# Mutating a nanobody against a Bacilli SDR oxidoreductase

The target is an SDR family NAD(P)-dependent oxidoreductase from Bacilli, possibly just one domain of it.

Target sequence: MNLDLRGKTALVTGSTSGIGKAIAASLAKEGASVIINGRRQEKVNQTIDELKGQFPEAVLQAAPYDLGTEKGCQSLLAAFPDGDI

Starting nanobody, numbered sequentially along the chain: QVQLQESGGGLVQTGGSLRLSCKASGRTSSLRSMAWSRQAPGKQREFVASIILAVGNSYYSGSVKGRFTVSRDNAKETVYLQMNDLKPEDSAVYYCAAARRVYLGRYLNYYEYWGRGTQVTVSS

Here is the predicted structure of the unmutated complex.
């Protein structure tokens, strides 16, 4: 069953590996714009590159912020102001 | 819709420094990330550095890490590349790029807008 998620934006926390990466891949496959999140910039970039290779039309964005900290959450909000998510 | 204008290139001796500027104009409120790339004669364009405009996170290619610094002045809608300890292999045309998406990687086809470039020549 296909879900049409075009026009939707999803933030997937902890999406550079494991279950989070699989969720991000499924959402991208269904047409969502997906924000990839993880603490390490290099892993976030690598995940985006892999998913773009699998889904060339996917819209993928980077959130290389530790959401377990106040500063990381504030950085996420600054990078994606109201209307971006 | 968005225009990028690089400046600050020139001739410099090995070990010297230059600061490049890239001013964005037009519909700049939608921009989220900017980058620098370079192209030497006979080579493919390569990633140099990138920055997320709102937060200031930056990312560097291995060849320039520790010598180059990308920064931004959002009030002036300008991104800078401070290039220190320059080497002859840094000689290239340097291009500014921008995207409406938050991206901090080396994948140059993610960047939607490109400047005309500025020449940097490092004499040995």

Every structure and binding effect described here is a computer prediction, not a measurement.

## 1. V102Y and L104T

Mutating the nanobody's CDR3 with V102Y and L104T is predicted to weaken binding sharply. In the starting design, V102 hydrogen-bonds through its backbone to Q61 and A62 on a target strand and rests against target F80. L104 leans on Q41 in a target helix and makes a backbone hydrogen bond with target N45.

The variant cannot be placed reliably on the target. Tyrosine may be too bulky at 102, or threonine too short and polar at 104, but the two effects cannot be separated. The starting design stays.

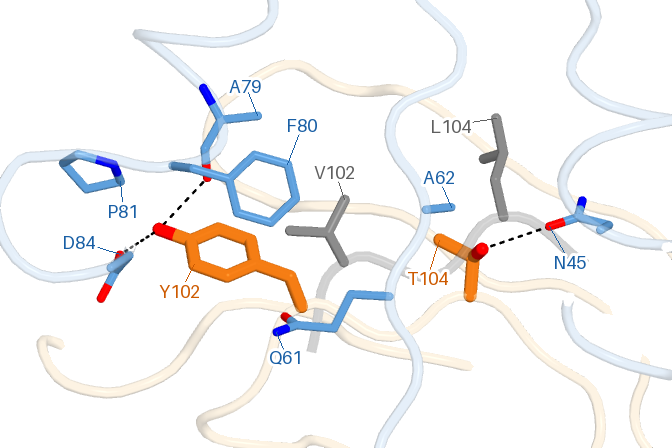
V102Y and L104T near target N45, Q61, A62 and F80, with old side chains in gray, new ones in orange and target residues in blue. Only one of the repeated predictions is pictured each time, with dashes for its possible hydrogen bonds; a bond that most other predictions lack is treated as absent in the text.

## 2. N109S

With N109S, also in CDR3, predicted binding is about the same. Neither asparagine nor serine makes a lasting contact with the target, which probably explains why trading one small polar side chain for another matters so little. N109 is kept.

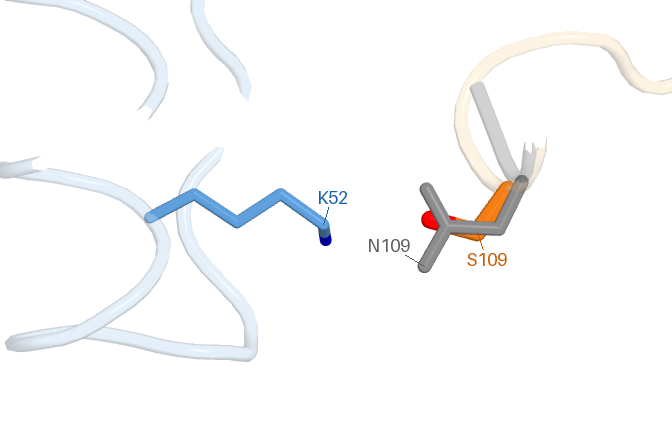
N109S, shown with target K52.

## 3. V55A

V55A in CDR2 makes the modelled interaction weaker. Valine lies against Y65 in a target loop and against S75 and A79 in a target helix, whereas alanine reaches only Y65. Elsewhere, the nanobody's L104 loses its hydrogen bond to target N45.

A lone methyl group seems too short to span this patch, so valine stays.

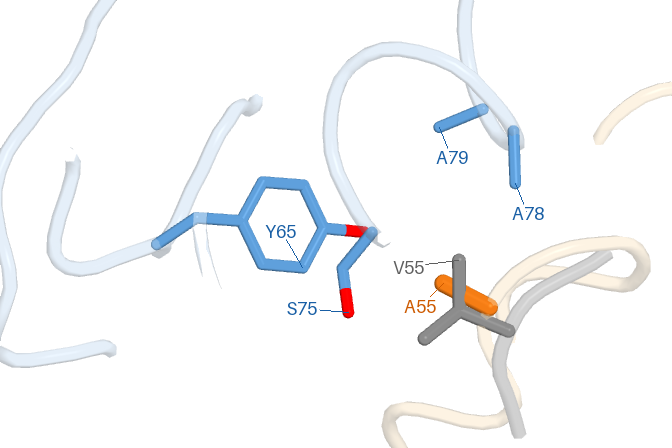
V55A among target Y65, S75, A78 and A79.

## 4. G105P

The CDR3 mutation G105P is computed to be strongly unfavorable. Glycine only grazes target N45, yet with proline in its place the model finds no convincing binding arrangement.

So slight a contact hardly explains the loss. Glycine can adopt backbone angles that proline's ring forbids, so the mutation may distort the loop next to V102 and L104. It is dropped.

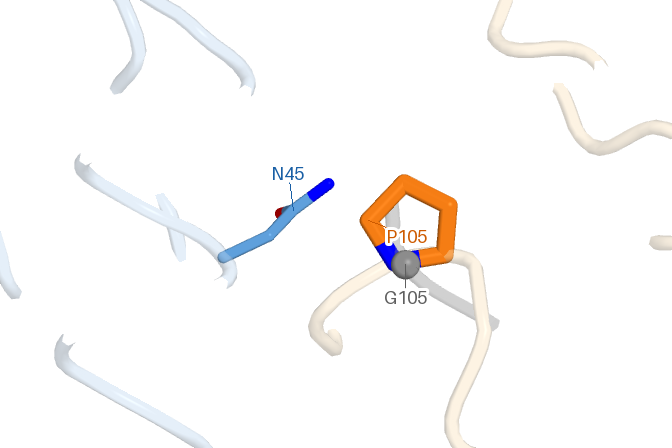
G105P near target N45, with the variant laid onto the earlier design's pose.

## 5. L104K and Y107F

Combining L104K and Y107F in CDR3 is predicted to diminish binding greatly. Beforehand, L104 sits against target Q41 and Y107 against target K52. Afterward, the nanobody's position is too uncertain to assign contacts.

Lysine puts a charge where leucine offered a nonpolar surface, and phenylalanine removes tyrosine's hydroxyl. Both variants that replace L104 fare badly, which hints that leucine matters, though each carries a second mutation that could be responsible. Neither change is kept.

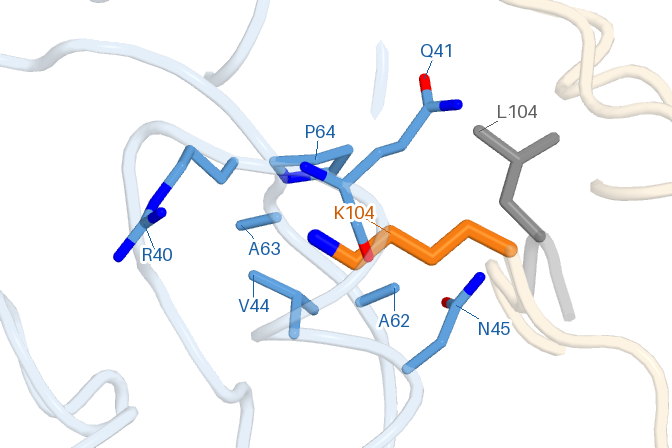
L104K near target R40, Q41, V44 and N45, with the variant laid onto the earlier design's pose.

## 6. S58N

S58N in CDR2 leaves the modelled interaction essentially unchanged. Serine and asparagine both make a backbone hydrogen bond with target Q41, so the side chain probably has little say. The nanobody's Y107 loses touch with target K52 at no evident cost. The starting design remains the best so far.

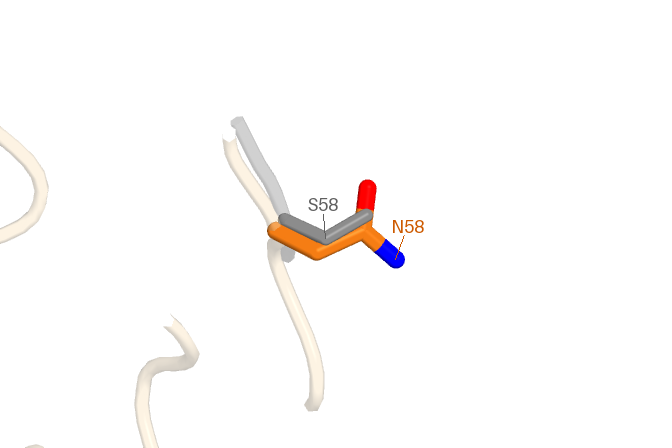
S58N, with no target residue close enough to be drawn.

## 7. V55E

Back in CDR2, V55E is computed to be roughly neutral. Glutamate keeps valine's contacts with target Y65 and S75, touches A78 instead of A79, and adds a hydrogen bond to S75.

Taken with V55A, this suggests that position 55 needs reach more than it needs a strictly nonpolar side chain. The new hydrogen bond may only repay the cost of pulling a charged group partly out of water. V55 is retained.

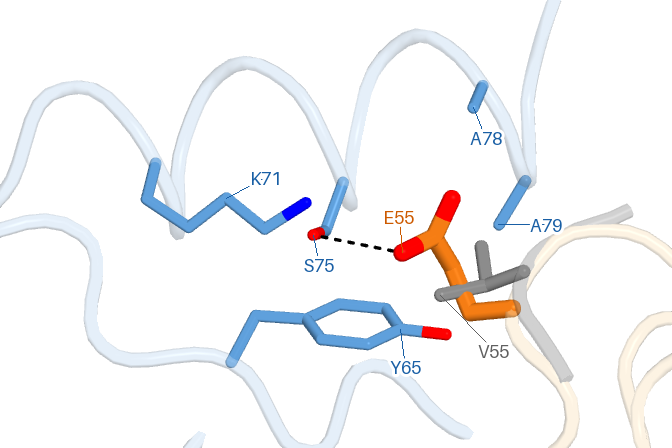
V55E beside target Y65, S75, A78 and A79.

## 8. Y59N

With Y59N in CDR2, the modelled interaction gets stronger. Both tyrosine and asparagine merely brush Q41 and N45 on the target helix, and the nanobody's L104 actually loses its hydrogen bond to N45.

These contacts do not explain the gain. One possibility is that an amide suits this polar surface better than a large aromatic ring. Y59N is carried forward in the new best design so far.

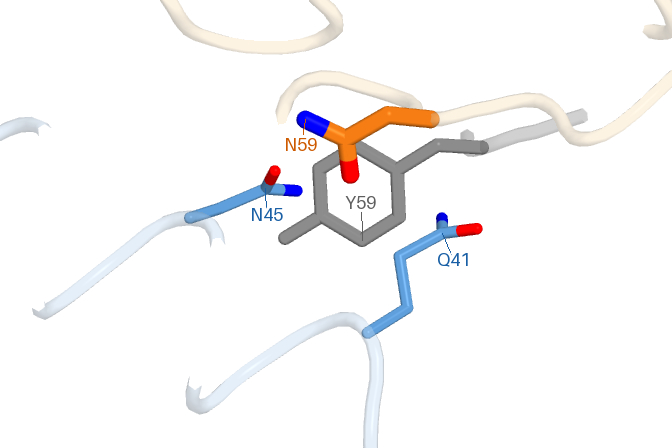
Y59N next to target Q41 and N45.

## 9. Y107H

Adding Y107H in CDR3 makes no real difference to predicted binding. In the best design so far, Y107 lies against D49 and K52 on the target helix, and histidine does the same. Either flat, partly polar ring appears able to cover these charged residues. Tyrosine stays.

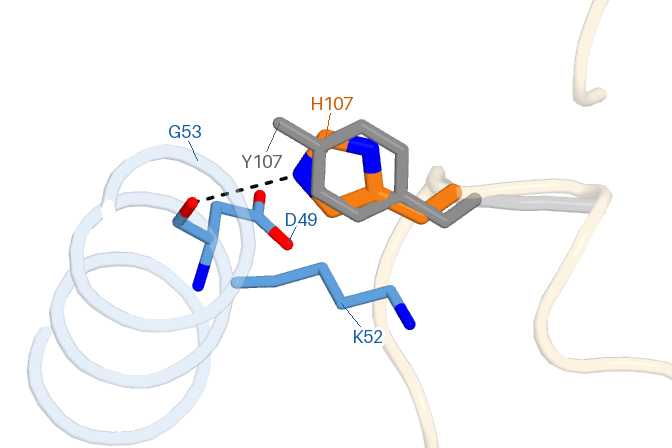
Y107H with target D49, K52 and G53.

## 10. I52N and N57L

When I52N and N57L are made together in CDR2, the modelled interaction gets much weaker. The nanobody's I52 had been nestled against target P64, while N57 hydrogen-bonded to target Q41 and Y65 and also lay against Y65. The variant has no trustworthy docked structure.

The pair reverses the local chemistry, putting a polar group at a nonpolar contact and a hydrocarbon where hydrogen bonds were. Either could do the damage, and both are discarded.

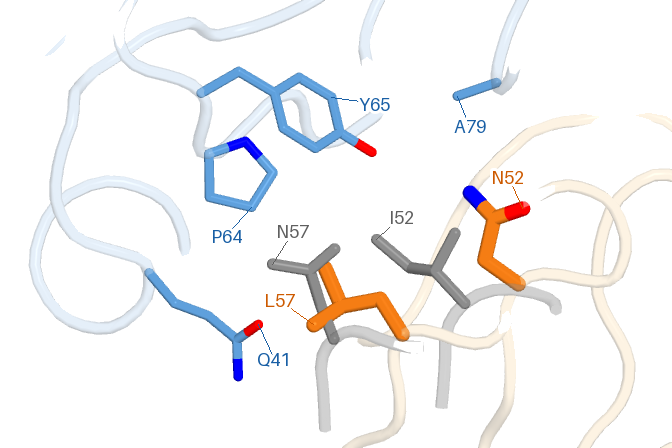
I52N and N57L near target Q41, P64, Y65 and A79.

## 11. A54V

A54V in CDR2 is predicted to diminish binding. Valine touches target A78 just as alanine does, and neighboring V55 now reaches A78 too. However, R32 in the nanobody's CDR1 loses its salt bridge with target D84.

The branched side chain may nudge the nanobody enough to separate that charge pair, a poor trade for a little more nonpolar contact. The mutation is not kept.

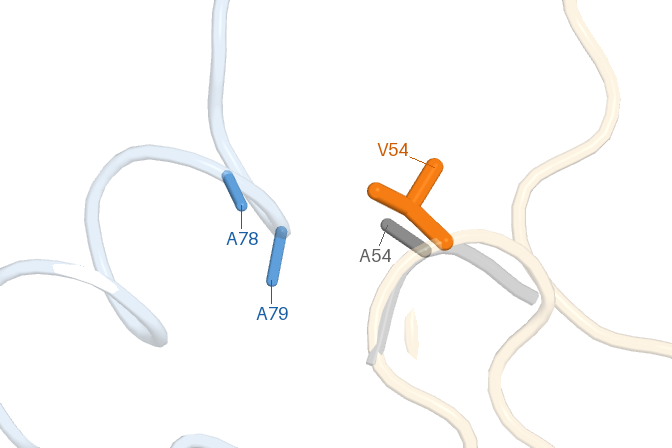
A54V facing target A78 and A79.

## 12. N57F

On its own, the CDR2 mutation N57F is computed to be highly unfavorable. Phenylalanine cannot reproduce asparagine's side-chain hydrogen bonding around target Q41 and Y65, and the model no longer settles on a credible complex.

This time the loss belongs to position 57 alone. Together with the variant containing N57L, it suggests that the site needs a compact polar group. N57 stays.

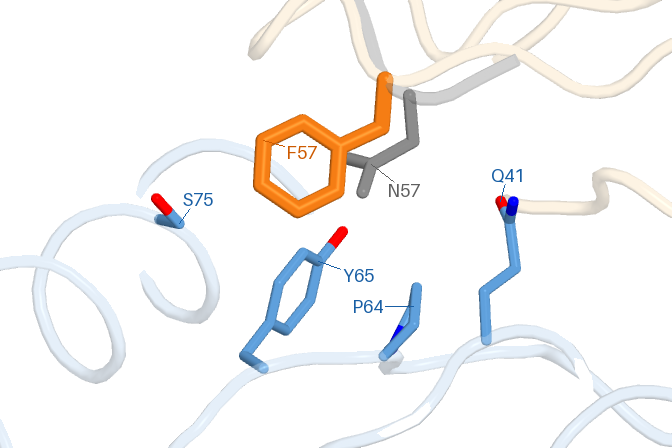
N57F among target Q41, P64, Y65 and S75.

## 13. A54G and R101G

Pairing A54G in CDR2 with R101G in CDR3 is predicted to boost binding. Alanine had rested on target A78, and G54 only skims A78 and A79. Arginine had lain across V59 and Q61 on the target strand, and G101 hardly reaches Q61.

The surrounding nanobody residues shift. V55 gains contact with target A78 and Y103 hydrogen-bonds to target D49, while R106 loses a salt bridge to D49 and Y110 leaves target K52. Less bulk and more flexibility may let the loops settle better. That would fit the A54V result, but neither glycine can be credited alone. Both join Y59N in the best design so far.

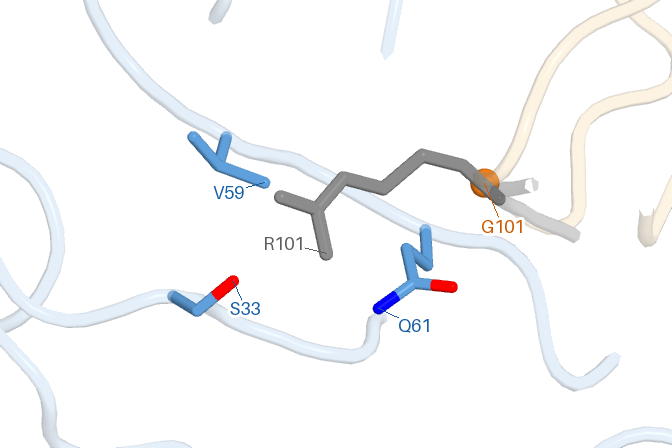
R101G near target S33, V59 and Q61.

## 14. Y110D

Y110D in CDR3 is predicted to strengthen binding. Tyrosine had hydrogen-bonded to the backbone of target L60, whereas aspartate forms a salt bridge with target K52. The nanobody's Y103 gives up target I48 and D49 to lie against V59 and L60, and its I52 moves from target P64 to A79.

Placing a negative charge beside the lysine is the likeliest source of the gain, although the rearrangement may contribute. Y110D is carried forward.

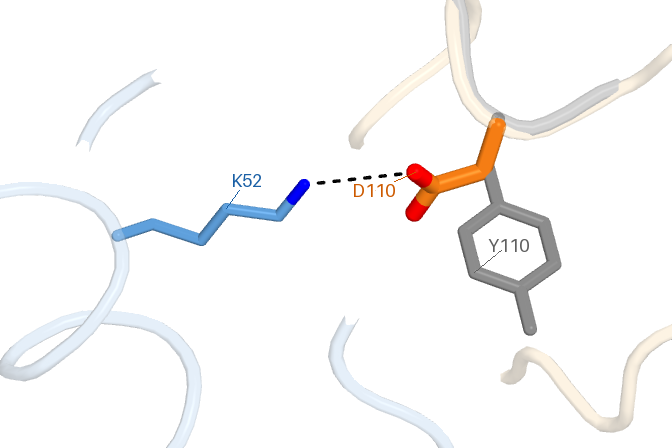
Y110D and target K52, with the old binder laid onto the new pose.

## 15. Y103N

The CDR3 mutation Y103N is computed to be unfavorable. Tyrosine spreads across V59, L60 and Q61 on the target strand, but asparagine makes only a glancing contact with L60. The nanobody's N57 also loses its hydrogen bond to target Q41, and Y107 parts from target I48.

A small amide probably cannot replace a broad ring over this partly nonpolar stretch. Y103 remains.

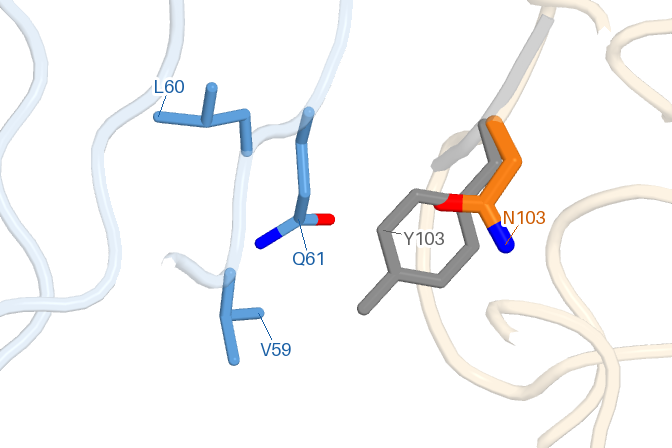
Y103N over target V59, L60 and Q61.

## 16. N59Q

After N59Q in CDR2, predicted binding holds about level. The longer glutamine hydrogen-bonds to target Q41 and N45, which asparagine only brushes. Exposed amides already bond well with water, so exchanging those partners for the target may bring little net benefit. N59 is kept.

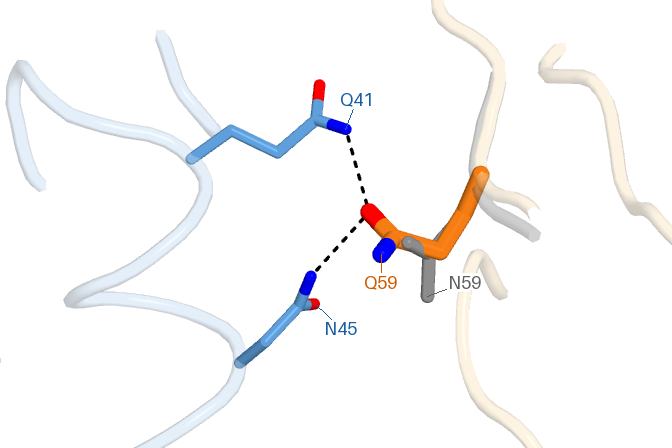
N59Q with target Q41 and N45.

## What the predictions favor at this target

The best design overall comes from variant 14 and carries A54G, Y59N, R101G and Y110D. Its interface is modelled with confidence, and it is predicted to bind much more strongly than the starting nanobody.

Final sequence: QVQLQESGGGLVQTGGSLRLSCKASGRTSSLRSMAWSRQAPGKQREFVASIILGVGNSNYSGSVKGRFTVSRDNAKETVYLQMNDLKPEDSAVYYCAAARGVYLGRYLNDYEYWGRGTQVTVSS

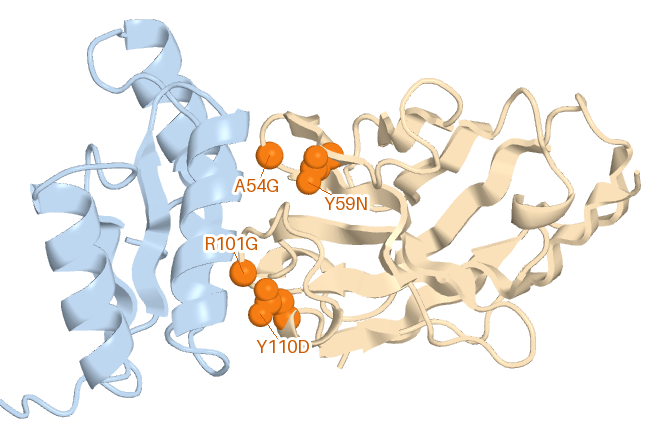
The final complex, with the target in pale blue, the nanobody in pale orange and side chains that differ from the start as orange spheres.

In CDR3, the predictions favor a broad ring at 103 over target V59, L60 and Q61, and an aspartate at 110 opposite target K52. V102 holds target Q61 and A62 through its backbone, and L104 rests on target Q41. Both look worth preserving, though they were only changed in paired mutations. Tyrosine or histidine suited 107, beside target D49 and K52. The final model also has salt bridges from R32 to target D84 and from R106 to target D49, neither tested directly.

In CDR2, the favored choices are asparagine at 57 for target Q41 and Y65, a side chain at 55 long enough to span target Y65 and the S75 helix, and an amide at 59. I52 supplies a nonpolar contact with target A79. Glycines at 54 and 101 are favored as a pair, while 58 and 109 tolerated the polar swaps tried.

The predictions argue against large nonpolar residues at 57, proline at 105, added bulk at 54, and shrinking 55 or 103. Nor do they reward hydrogen bonds for their own sake, since those added at 55 and 59 brought no clear computed gain.